# Shaping a minibinder for an archaeal Roadblock/LAMTOR2 protein

Our target was a Roadblock/LAMTOR2 domain-containing protein from Archaea. The site was mostly helical, with neighbouring loops, and mixed leucines and aromatic rings with charged side chains, many of them lysines.

Here is the target sequence: MFKAAKSLVKKFATKVLDLDDTVKPLSHLELFEDYLDKFEFDTNTPDVLKFLNILKKKHLVDDIVVATQNGSSVVSTNGNSVTTAVSGAAMFNYIQSEHPKSESVMIKSNGQWNMIFPDKDKLYIVKASSDLSVTEMRSLAKEIDTFLETRNLN

And here is the 68-residue minibinder we started from: SEEEEENEAILLFLYRLKRELKQEGEGNEAVIARVEAIIQSGNLEEDIIVDLFRALLDRAVEKREEAQ

Backbone model:
């Protein structure tokens, strides 16, 4: 996915430069490339903490906590992960008992979004200044799942 | 499929782009509206995305000229 996104950005940037019949100044080309660099992220690292911190930047989020659905912390970007995992799981499970088809819980408090969403046997608890779409939540969960699976972090 | 994976990558880029443009501050409203329209329509055809990238280039140039 992140590999396809990098190739995608380069593909469309090249087509803009090739299909435009207007000659672009070199300074405009450099400006465009500099802007597009904001969307390039290398997640190839063996270190789970580094990987999660790259994902924070990639998805513009402040904190990521990965928990089991029973509330045990698996990995996180912050040091208060045990409390967050327990309370997040309790909240999600309560809401799901009342609304069984719920795919996520999203709460905005004090200018920050707290988002809780499941994927397989895990629960993702994410804090950000702006909310994530369902598509983004699924992508984040899949990226983390793939990382953990590939490294056999059980 | 490859087509489904490419469309998902485009959609993820559009969502990230929208958030980035909002964090940059004022002046991106027209480009943000264009990104939102593409997301809502679900039409991710190549020429539509290329036009978006052209609008991004134009906006980046405009911002640089405003700063001078």

Nothing I will describe was measured: both the structures and the effects on binding were computed. A script chose the mutations and made each mutant from the best design so far, which I will call the template.

## Binder helices 1 and 3

Let's begin with R16M, in helix 1. The binder's arginine lay against the target's F39, F41 and L60 and hydrogen-bonded to the backbone of K58. Predicted affinity decreased. The mutant could not be placed reliably on the target, so I have no new contacts to describe. Methionine is long but lacks arginine's hydrogen-bonding tip, which may have mattered here.

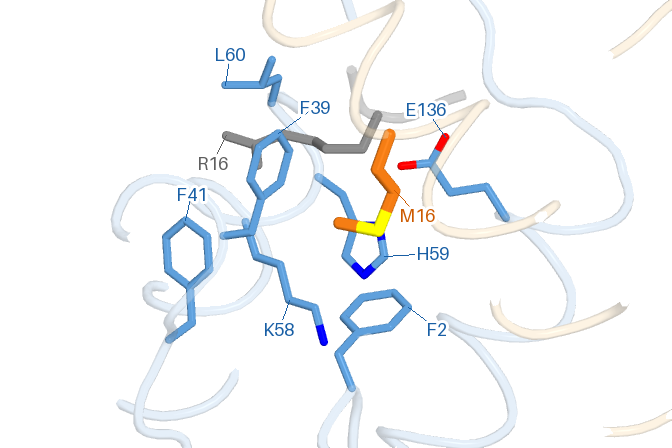
R16M near target F39, F41, K58 and L60, with the old side chain in gray, the new one in orange and target residues in blue. These views use one predicted model apiece and draw its polar contacts as dashes; the text goes by what most predictions agree on, which may be fewer bonds.

The second mutant paired A9I with F53Y. The binder's A9 only grazed target A4 and L8, while its F53, on helix 3, sat among target V9, F12, A13, F32 and L36. The calculation disfavored the pair and gave no dependable binding geometry. A hydroxyl could be costly in such oily surroundings, but I cannot separate that from the added bulk at position 9.

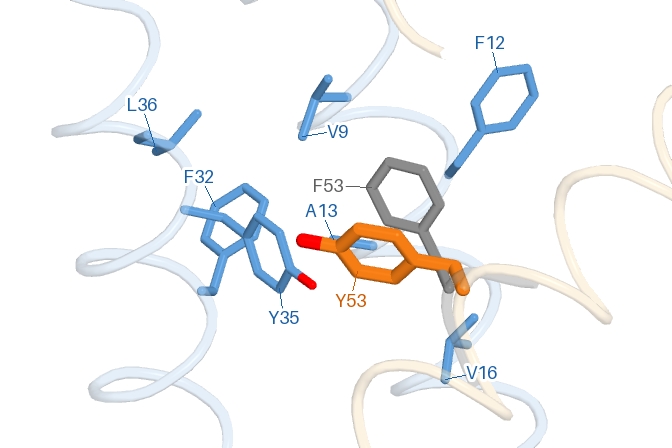
F53Y among target V9, F12, A13, F32 and L36.

Next came A9E with I49V, changing that same lightly engaged alanine and an isoleucine that rested on target F12. Predicted affinity increased greatly, and this mutant became the template. The binder's E9 hydrogen-bonded to the backbone of target A4, and its V49 met target L8. Binder E6 and I10 also reached target A4, though E6 gave up a salt bridge to target K11. Glutamate may suit the exposed backbone NH groups near the start of a helix, but this mutant alone could not assign the credit.

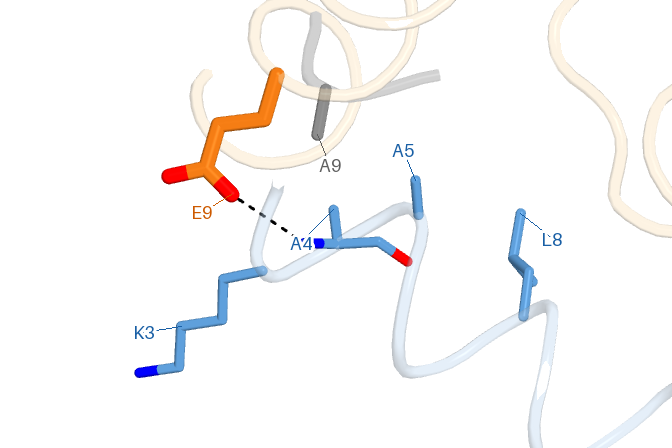
A9E beside target K3, A4, A5 and L8.

Now consider E9W with F13M. The glutamate held that new backbone bond, and the phenylalanine touched target F2, A5 and F39. This mutant was expected to be a much weaker binder. The binder shifted, with W9 spread over target M1, A5, L8 and V9, and M13 touching only target F39. A broad ring may have been a poor substitute for the hydrogen bond, or the reduced packing at position 13 may have been responsible.

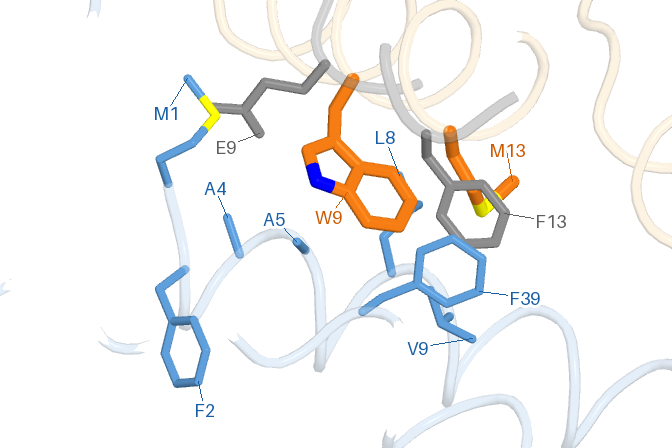
E9W and F13M with target M1, F2, A4, A5, L8, V9 and F39.

## Around the target's Y35 and K38

Farther along helix 1, E20Q altered a glutamate that leaned on target K38 and F39 and formed a salt bridge with the lysine. It was strongly disfavored by the calculation. Q20 kept only the F39 contact, and binder E9 lost its bond to target A4. Glutamine has nearly the same shape as glutamate, so the missing charge was the likely cause.

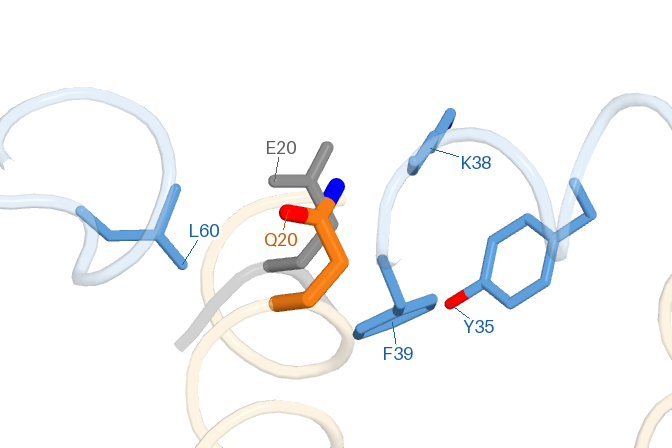
E20Q near target Y35, K38, F39 and L60.

One turn on, we had E24S. This glutamate touched and hydrogen-bonded to target Y35, and it too paired with target K38. Predicted affinity decreased sharply. Serine made no lasting contact, presumably because it was too short and carried no charge. Binder E9 gained a bond to the backbone of target K3, which evidently did not compensate.

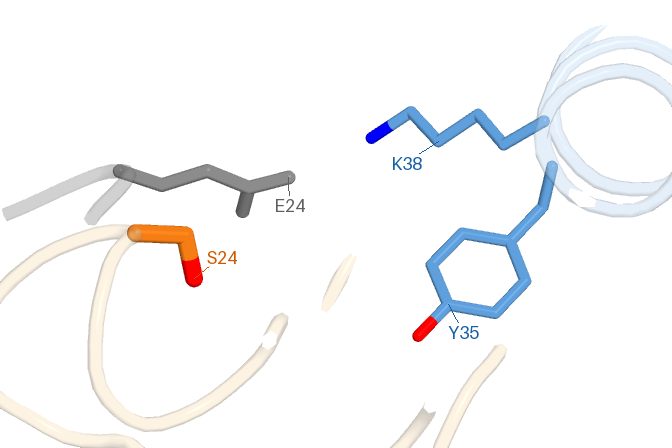
E24S opposite target Y35 and K38.

Then E20Q returned alongside V49I, changing a partner of target K38 and the valine that touched target L8. The result was expected to be a far weaker binder than the template. I49 went back to target F12, while Q20 again touched only target F39. Since E20Q had been very costly alone, this told us little about position 49.

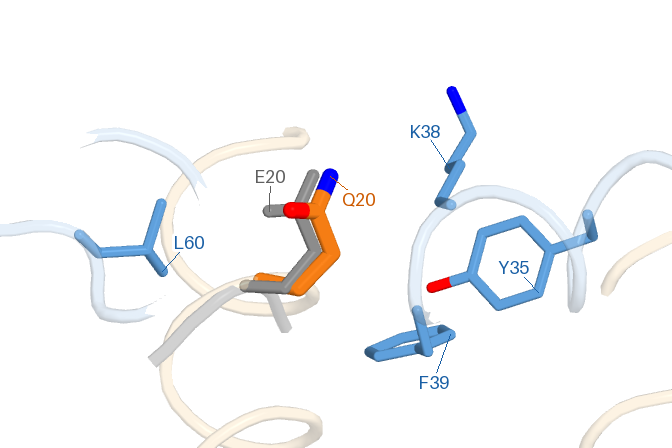
E20Q from the double mutant, with target Y35, K38, F39 and L60.

## A binder loop and the middle of helix 1

What about E45G? This glutamate sat in a binder loop, with no persistent partner on the target. Predicted affinity was essentially unchanged, and the template kept E45. Glycine found no partner either, which suggested that this side chain contributed little to the interface.

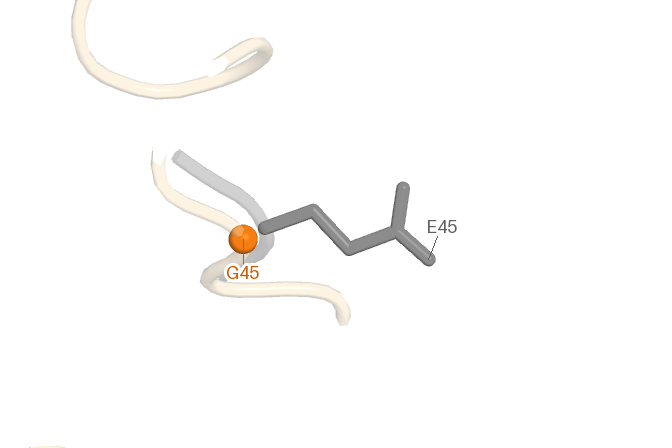
E45G, with no target residue near enough to be drawn.

Back on helix 1, E9A came with Y15F. The glutamate bonded to the backbone of target A4, and the tyrosine lay against target S133 and E136. The calculation strongly disfavored this combination. F15 retained those neighbours and added target T135, whereas A9 merely brushed target L8. I would suspect the lost backbone bond first, though the tyrosine's hydroxyl was never tested alone.

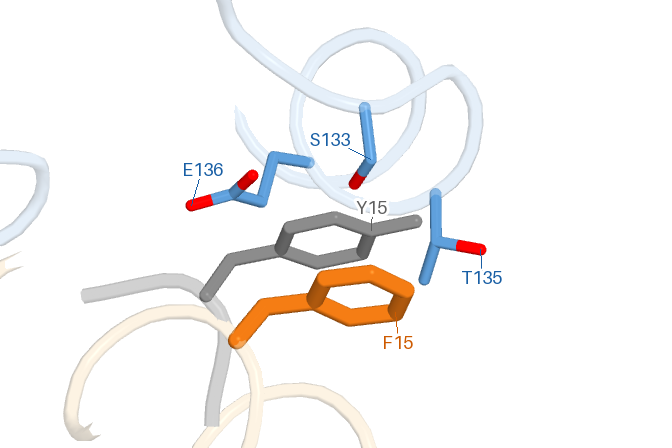
Y15F against target S133, T135 and E136.

Another mutant combined Y15Q, at the same tyrosine, with E24D, at the glutamate that reached target Y35 and K38. There was a large decrease in predicted affinity. Q15 touched only target E136, and D24 held no stable contact. Aspartate kept the charge on a shorter arm, so reach probably mattered at position 24, although losing the ring at 15 could also have contributed.

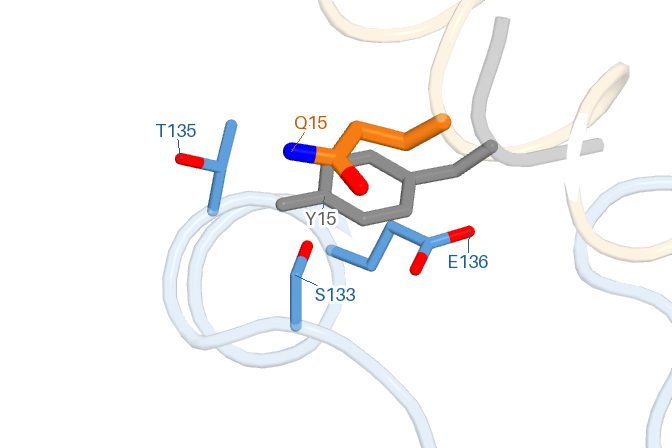
Y15Q beside target S133, T135 and E136.

## The charged positions of helix 1

Now take E9A by itself, replacing the partner of target A4's backbone while leaving binder V49 in place. Predicted affinity decreased steeply. Alanine touched target A5, and binder E6 and I10 left target A4 and regained contacts from the starting design. This isolated position 9: the glutamate mattered in this template, plausibly by holding helix 1 against the target's N-terminal backbone.

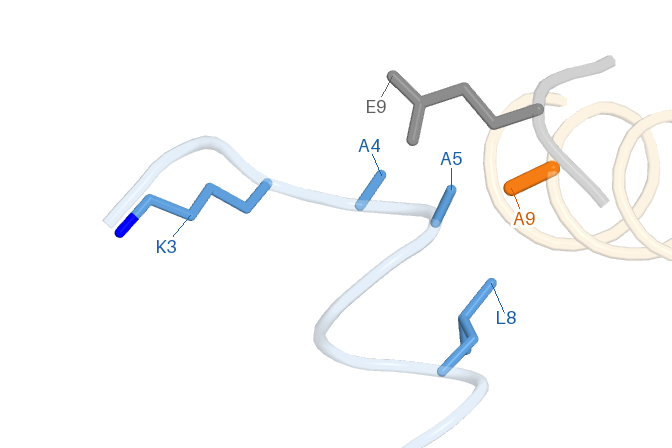
E9A near target K3, A4, A5 and L8.

E20R reversed the charge of the residue that lay on target F39 and paired with target K38. This mutant was expected to be a weaker binder. Arginine touched target K38, F39 and L60 and hydrogen-bonded to the K38 backbone, but the salt bridge was gone, as was binder E9's bond to target A4. Together with the glutamine result, this pointed to a preference for negative charge.

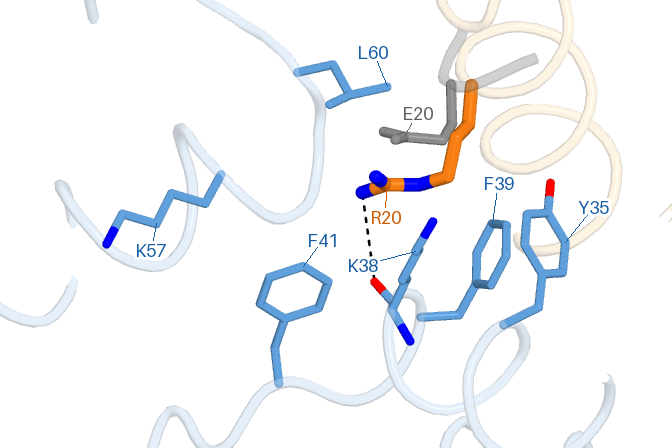
E20R with target Y35, K38, F39, F41, K57 and L60.

E9K was another charge reversal, this time at the glutamate bonded to target A4. It was heavily disfavored by the calculation. Lysine still touched A4, but the hydrogen bond disappeared and the binder moved. Like alanine and tryptophan, its side chain cannot accept a bond from a backbone NH, which may have been their shared problem.

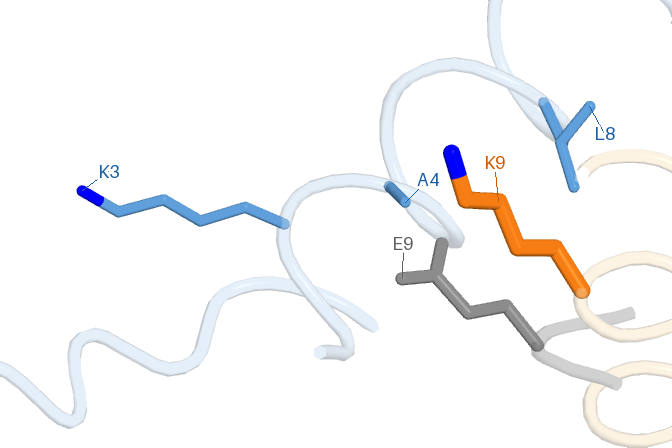
E9K beside target K3, A4 and L8.

With R19D, we turned to an arginine that rested on target L60 and S130, hydrogen-bonded to the D131 backbone and formed a salt bridge with E136. Predicted affinity decreased greatly. No trustworthy arrangement of the complex emerged, so I can only reason from chemistry: aspartate was probably too short for those partners and may have been repelled by the target's nearby acids.

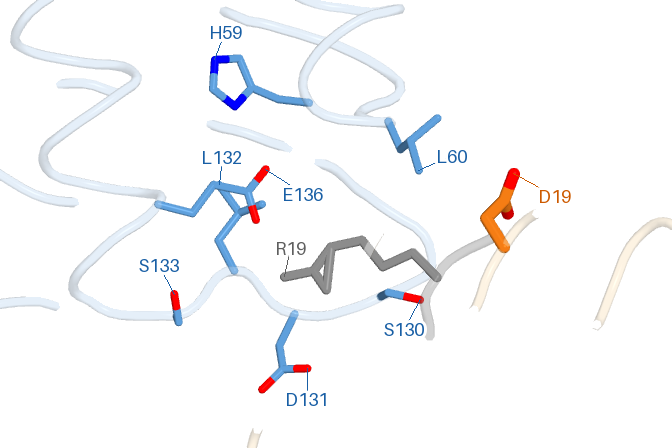
R19D near target L60, S130, D131 and E136.

Then E9W was combined with L17E, changing the partner of target A4 and a leucine that lay on target F39. We got a much weaker predicted binder. It settled in a shifted position, with W9 on target L8 and E17 forming a salt bridge to target K38. That new ion pair apparently could not repay the lost backbone bond and hydrophobic contact, though each mutation's share remained unknown.

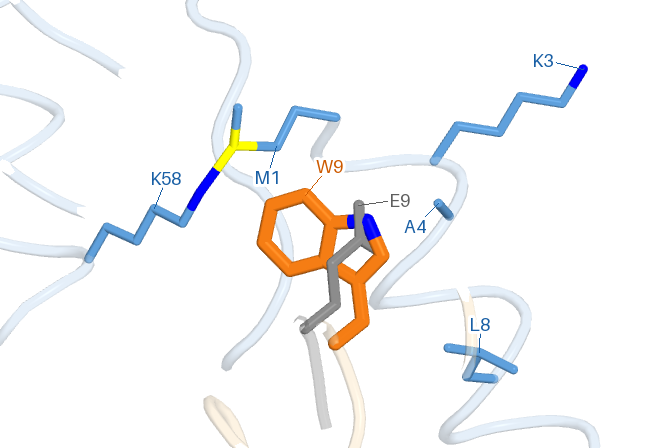
E9W with target M1, K3, A4, L8 and K58.

## Helix 3 and the target's L31

On helix 3, A60L enlarged an alanine that only just reached target L31. The calculation favored it, and the mutation joined the template. The binder's new leucine nestled against target L31, F32 and Y35, probably covering hydrophobic surface that alanine had left open. Hydrogen bonds also appeared between binder R64 and target S27, and between binder E9 and the backbone of target K3.

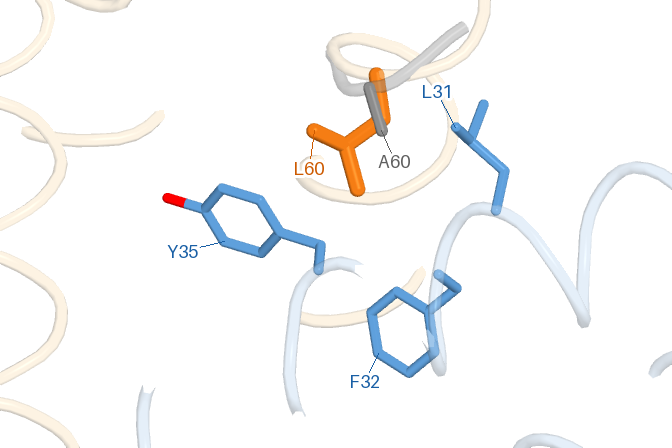
A60L against target L31, F32 and Y35.

## The whole interface

That mutant was the best design overall. It carried A9E, I49V and A60L, had a confidently modelled interface, and was expected to be a much stronger binder than the starting design.

Here is its sequence: SEEEEENEEILLFLYRLKRELKQEGEGNEAVIARVEAIIQSGNLEEDIVVDLFRALLDRLVEKREEAQ

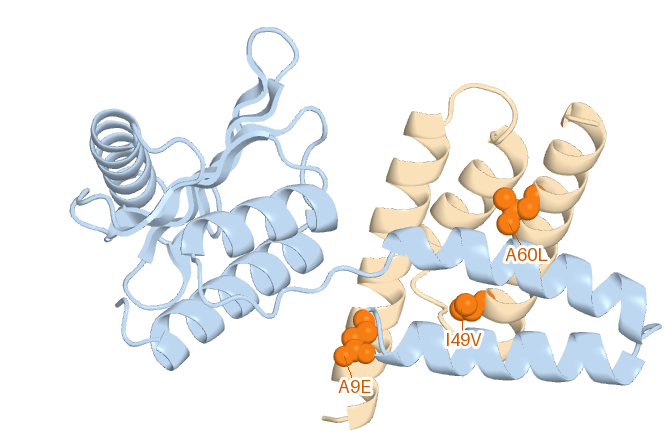
The final complex, with the target in pale blue, the binder in pale orange and the side chains changed by A9E, I49V and A60L as orange spheres.

So what did this target want from a binder? On helix 1, the predictions favored well-placed charges: glutamate at 9 for the backbone of target K3 and A4, and glutamates at 20 and 24 for target K38, with the latter also reaching Y35. They favored keeping arginine at 16, by the backbone of target K57 and K58, and at 19, by target D131 and E136.

Around these, the favored design packed nonpolar and aromatic side chains: binder L12, F13, Y15 and L17 on helix 1, and V49, F53, L57 and L60 on helix 3. Of those, only leucine at 60 was supported by a single mutation; the case for the others rested on modelled contacts or paired changes.

By these predictions, you would avoid neutralizing, reversing or shortening the charged side chains at 9, 16, 19, 20 and 24. You would also distrust a new contact that displaced an existing anchor. Added bulk was favored where a small residue faced hydrophobic surface and those anchors stayed in place.